Changing a nanobody against a cupin domain protein

The target is a cupin domain-containing protein from Rhodobacterales, or possibly one domain of it: MVETRKFTQSEWERFPDTWRGSLTGARMGTEITLAFYETDEIGIGPVLHTHPYAETFIVLDGNGRYQVGDQVIDATAGDVLIGPPDVPHKFWNLGPGRLRTVDVHHSPEWIQQDLETRD

The starting binder is a nanobody (VHH): EVQLVESGGGLVQPGRSLTLSCAASGFTSPANVMGWYRQAPGKQRELVAAITRRATFYADSVKGRFTISRDNAKNSIYLQMNSLRPEDTALYYCAAWDSPSSRRPDYWGQGTQVTVSS

The site consists mainly of target loops. The nanobody's CDR2 lies against target P85, D86, V87 and P88 and reaches L48. Its CDR3 follows the target's Q112 to L115 stretch, hydrogen bonding largely to backbone atoms, while framework residues Y37 and L47 meet target L115. Residues are numbered sequentially along each chain, without an antibody numbering scheme. Nothing here has been assayed: all structures and effects on binding are a model's predictions.

1. R53Y, in CDR2, is predicted to bind about as well as the starting design. Binder R53 rests against target D86 and forms a salt bridge with it, whereas the tyrosine finds no lasting partner. Losing this charge pair seems to cost little, perhaps because the neighbouring binder R54 also pairs with D86. The starting design remains the running best.

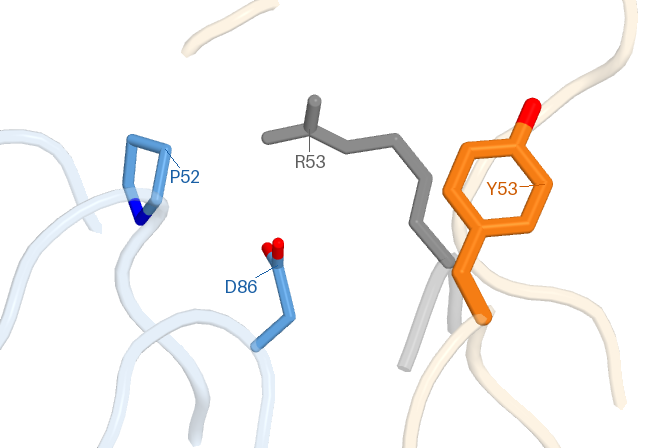
R53Y near target P52 and D86, with the old side chain in gray, the new one in orange and target residues in blue. Each close-up shows one of several predicted models, with close polar atoms joined by dashes; the discussion ignores those that don't recur across predictions.

2. R54Y, at the next CDR2 position, is predicted to bind worse. The arginine lies against target P85 and D86 and pairs with the charge of D86. With tyrosine there, the nanobody cannot be placed reliably on the target. Adjacent arginines need not be equally replaceable, and this one may matter more for its charge or its flexible reach. R54 stays.

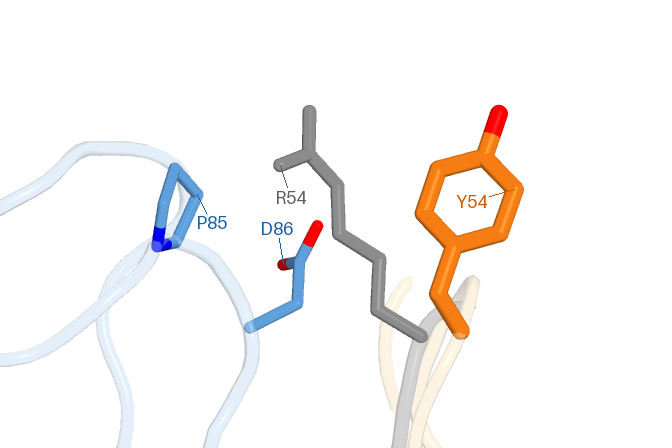
R54Y beside target P85 and D86.

3. N32R in CDR1 and R103L in CDR3 together come out behind in the prediction. Binder N32 only grazes target Q113, and R103 makes glancing contact with target D114, E116 and T117. The mutant's binding position is uncertain, and such light contacts explain little. Removing a positive charge near acidic residues could hurt, but either change may be responsible. Neither is kept.

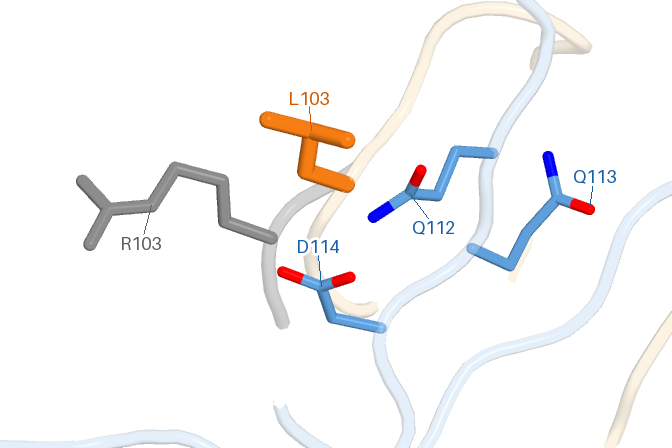
R103L with target Q112, Q113 and D114.

4. F57M, in CDR2, is predicted to bind more tightly. The phenylalanine touches target L48, while methionine keeps that contact and extends to G69 and P88. A flexible nonpolar chain probably follows this surface more closely than the phenyl ring does. Elsewhere, binder L47, A50 and R103 gain contact with target E116, L115 and Q112, respectively, although binder W97, S99 and S101 lose hydrogen bonds to the target. This mutant becomes the running best.

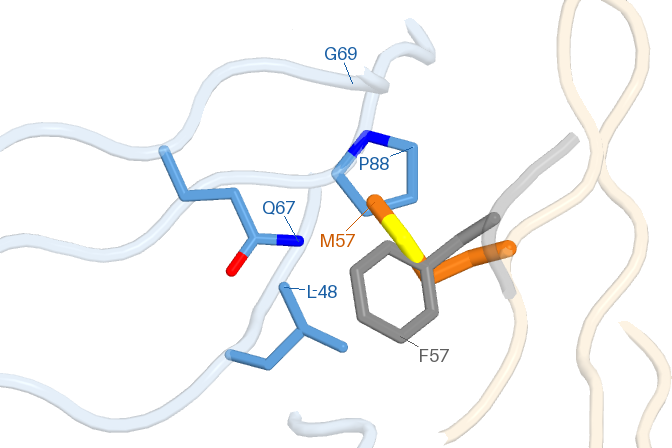
F57M among target L48, Q67, G69 and P88.

5. T52L, in CDR2, is predicted to diminish binding sharply. Binder T52 fits against target D86 and P88 and hydrogen bonds to the D86 backbone. Leucine is larger and has no hydroxyl, so it may both crowd the loop and leave a backbone group unpaired. No dependable arrangement of the complex emerges, and T52 is retained.

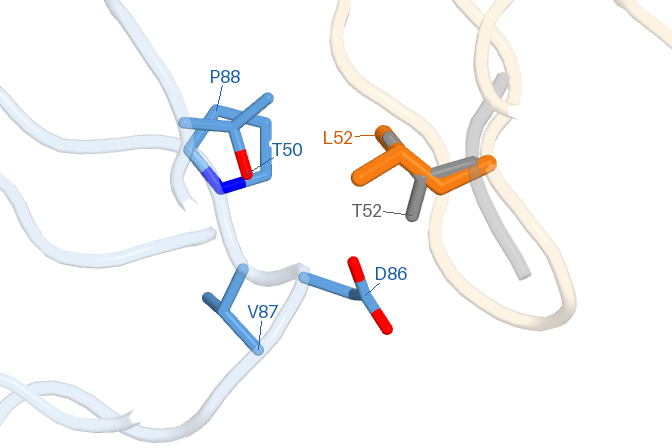
T52L laid onto the earlier design's pose, with target T50, D86, V87 and P88.

6. R54V with A55G, both in CDR2, is predicted to bind far more weakly. In the running best, R54 lies along target P85 and D86, and A55 touches target V87. Valine shortens the first side chain and removes its charge, while glycine deletes the second and loosens the backbone. Either could explain why the mutant has no clear seat on the target. Both changes are dropped.

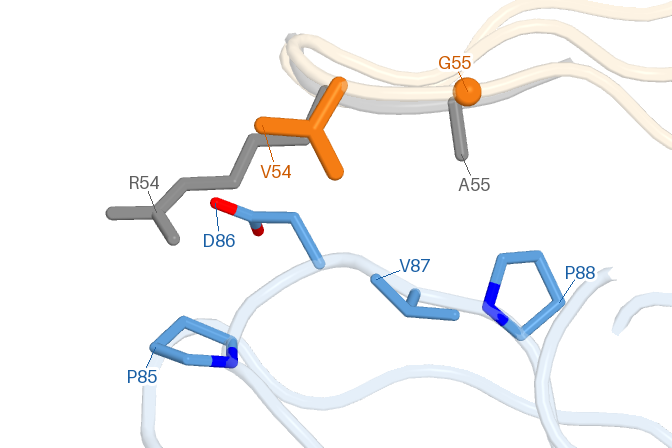
R54V and A55G beside target P85, D86, V87 and P88.

7. M57R is predicted to destabilize the complex greatly. Binder M57 covers target L48, G69 and P88, a largely nonpolar patch. Arginine is also long and flexible, but its charged tip would probably be costly to bury there. The modelled complex is too uncertain to show new contacts, and methionine stays.

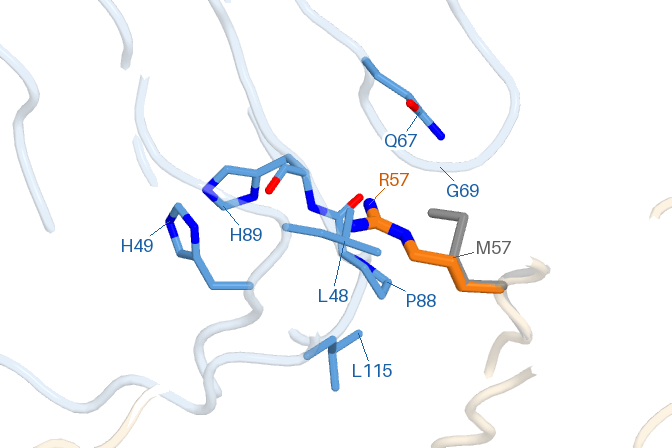
M57R superimposed on the earlier design's pose, with target residues including L48, Q67, G69 and P88.

8. T52H comes out far behind in the prediction. Histidine can form hydrogen bonds, yet the mutant has no well-defined binding position. Its ring probably cannot fit where threonine meets target P88 and bonds to the D86 backbone. Together with the leucine result, this suggests that space is limited whatever the polarity. The running best is unchanged.

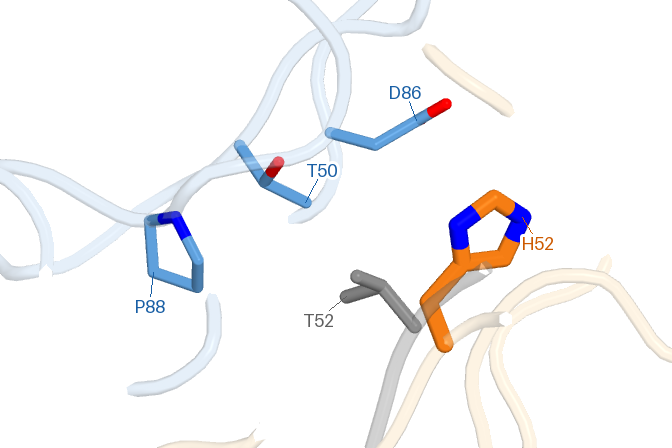
T52H laid onto the earlier design's pose, near target T50, D86 and P88.

9. A55L in CDR2, combined with R104S in CDR3, is predicted to bind much worse. Binder A55 sits against target V87 and R104 against target T117, but the mutant cannot be positioned with confidence. Leucine may be too bulky for the first spot, or serine too short for the second. The effects cannot be separated, and the pair is discarded.

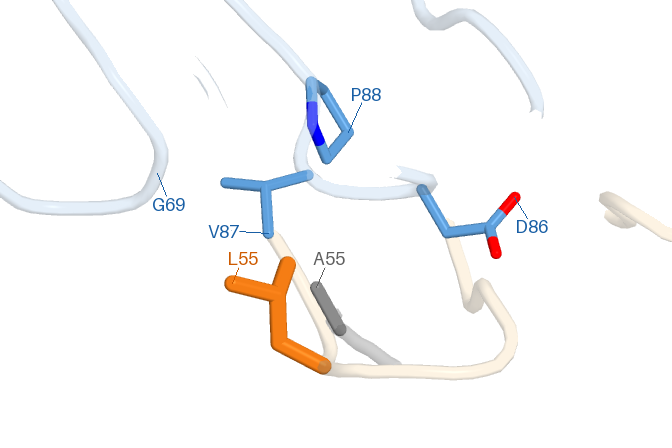
A55L with target G69, D86, V87 and P88.

10. W97Y, in CDR3, is predicted to bind more weakly. The tryptophan spans target Q113 and L115, and with tyrosine the geometry of the complex becomes uncertain. Being aromatic is apparently not enough: the broader face of tryptophan may be needed to cover this stretch. W97 is kept.

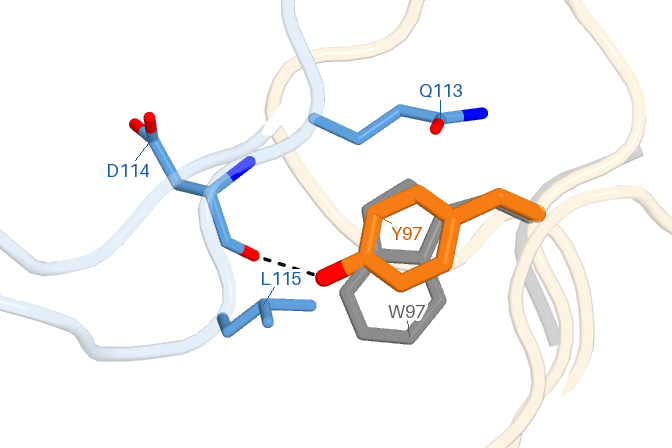
W97Y against target Q113, D114 and L115.

11. A50W, in CDR2, is predicted to destabilize the complex severely. The methyl group of binder A50 already reaches target L115, which suggests there is little room to spare. Tryptophan would likely push the surfaces apart, consistent with the lack of a credible bound arrangement. Alanine stays.

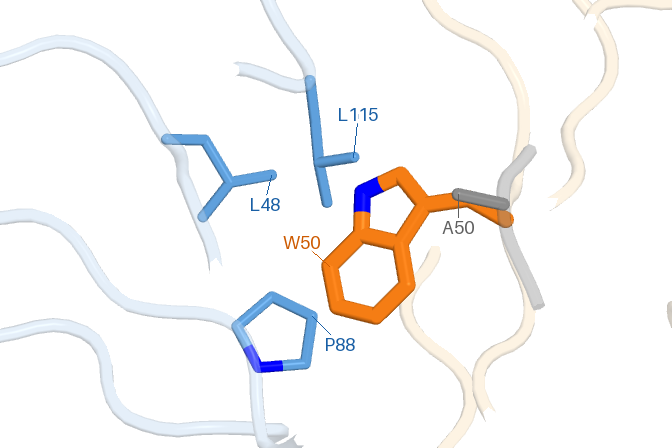
A50W near target L48, P88 and L115.

12. V33I, in CDR1, is predicted to boost binding. Both side chains lean on target Q113, but in the mutant the backbone of binder P100 also hydrogen bonds to that glutamine. Isoleucine keeps valine's branched shape and adds a carbon, which may fill a small gap and help position Q113 against CDR3. The running best now carries V33I and F57M.

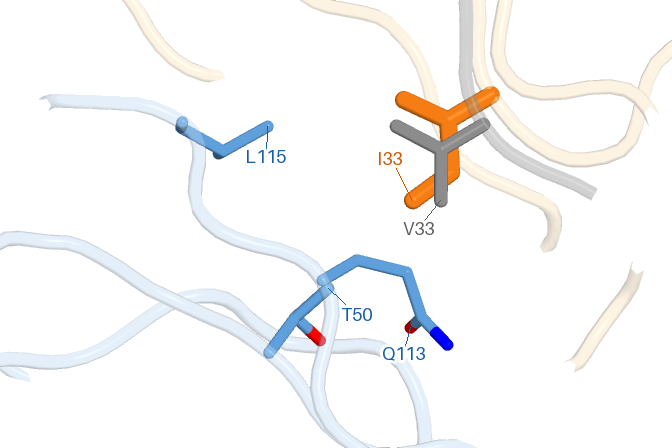
V33I with target T50, Q113 and L115.

13. T52A in CDR2 plus R103E in CDR3 is predicted to bind far worse. Alanine lacks the hydroxyl with which T52 can bond to the target D86 backbone. Binder R103 by now lies against target D114, with a salt bridge and a hydrogen bond between their backbones, so glutamate would bring like charges together. The mutant's placement is unresolved, and either change could account for that. Neither is carried forward.

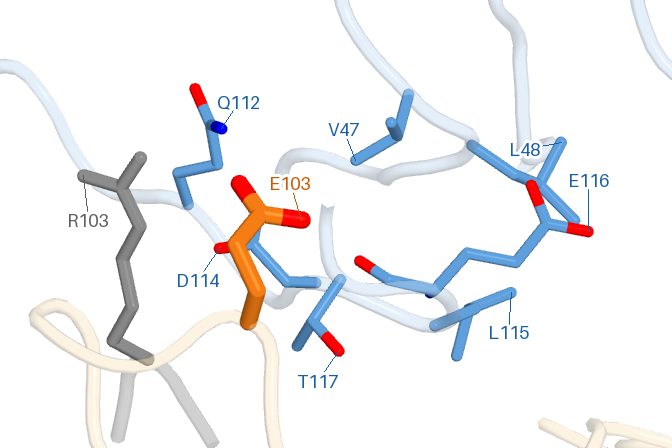
R103E overlaid on the earlier design's pose, with target residues including Q112, D114, E116 and T117.

14. N32Y in CDR1 plus S101L in CDR3 is predicted to bind far more tightly. Binder N32 has no consistent target contact in the running best, whereas tyrosine hydrogen bonds to target D86 and rests on Q113, linking the two main segments of the site. Binder R53 also regains contact with D86. S101 only brushes target I111, and leucine holds no contact there. The contacts point toward the tyrosine, but neither change is tested alone, so the gain belongs to the pair. Both join the running best.

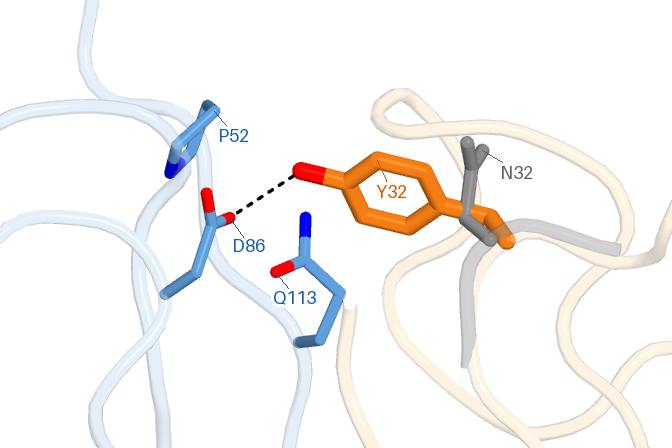
N32Y among target P52, D86 and Q113.

15. M57Y comes out about level in the prediction. Tyrosine keeps the contacts with target L48 and P88 but gives up G69, and binder A50 loses touch with target L115. A ring can evidently serve here too, so covering both L48 and P88 may matter more than flexibility itself. With no clear gain, M57 stays.

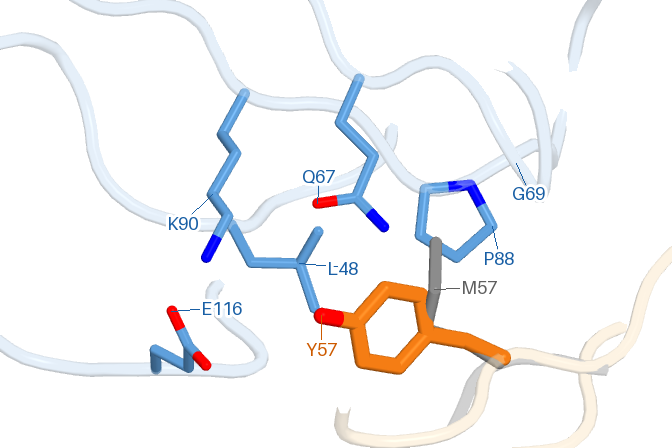
M57Y with target residues including L48, Q67, G69 and P88.

16. M57N together with W97T is predicted to diminish binding greatly. Asparagine still touches target P88 but loses L48 and G69. Threonine only skims target Q113, where tryptophan covers both Q113 and L115, and binder T52 no longer nestles against target D86. These smaller, more polar side chains probably leave too much nonpolar surface uncovered, though their separate shares are unknown. The running best stands.

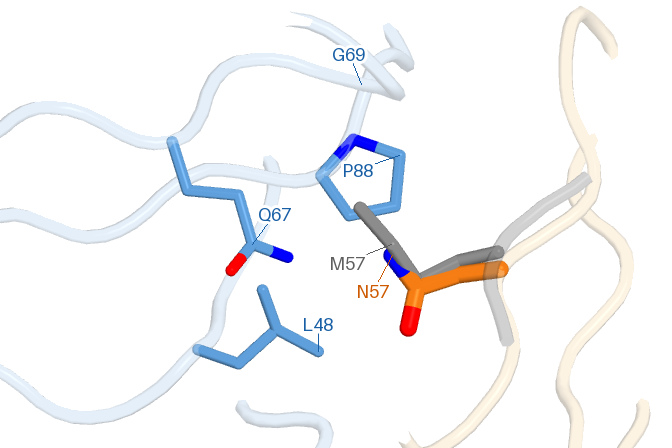
M57N beside target L48, Q67, G69 and P88.

17. P100H, in CDR3, is predicted to leave binding about the same. The backbone hydrogen bond to target Q113 survives, and histidine adds contact with target I111. Binder R54 gains a salt bridge to target D86, while T52 loses its packing against that residue. These shifts may cancel, or position 100 may contribute mostly through its backbone. Proline is retained.

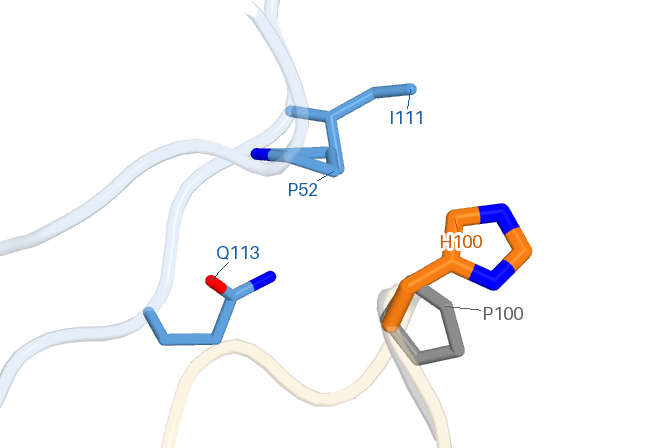
P100H near target P52, I111 and Q113.

18. I33Y, in CDR1, is predicted to bind much more weakly. Isoleucine fits against target Q113, while the tyrosine mutant yields no trustworthy binding geometry. A space that accepts the small step from valine to isoleucine probably cannot hold an aromatic ring. I33 stays.

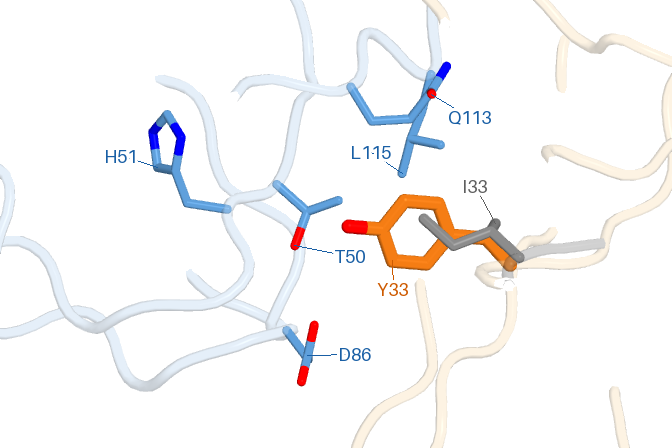
I33Y among target T50, H51, D86, Q113 and L115.

The best design overall carries N32Y, V33I, F57M and S101L. It is predicted to bind far better than the starting nanobody, and its interface is modelled with confidence.

Its sequence is: EVQLVESGGGLVQPGRSLTLSCAASGFTSPAYIMGWYRQAPGKQRELVAAITRRATMYADSVKGRFTISRDNAKNSIYLQMNSLRPEDTALYYCAAWDSPLSRRPDYWGQGTQVTVSS

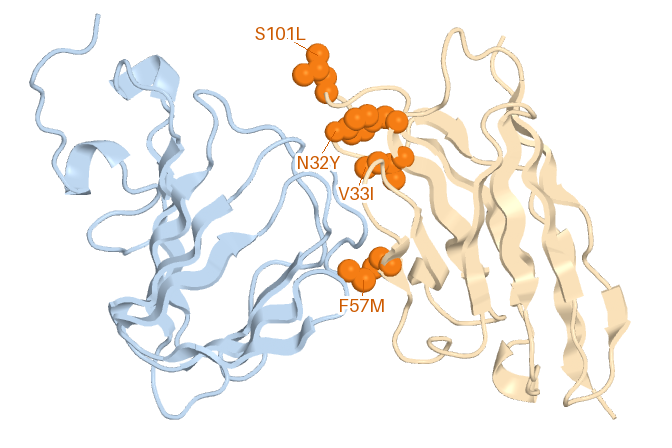
The whole final complex, with the target in pale blue, the binder in pale orange and side chains that differ from the start as orange spheres.

The predictions favor a binder that holds both the target's P85 to P88 loop and its Q112 to T117 stretch. At the loop, they favor a small hydroxyl-bearing threonine at binder position 52 and a long arginine at 54, with alanine at 55 supported only by paired changes. Position 57 suits a sizeable uncharged side chain, methionine or tyrosine, that covers target L48 and P88. Binder Y32, introduced alongside L101, bridges target D86 and Q113.

Along the second stretch, the predictions favor a medium aliphatic side chain at binder position 33, tryptophan at 97 and a small residue at 50, gathered around target Q113 and L115. Binder Y37 and the backbones of P100 and R103 supply hydrogen bonds, while R103 and R104 match the negative charge of target D114. Binder positions 53 and 100 each tolerate the replacement tried. The changes to avoid, as modelled, are bulky groups at 33, 50 or 52, arginine at 57, a smaller side chain at 97, loss of R54 and, less certainly, loss of the positive charges at 103 and 104.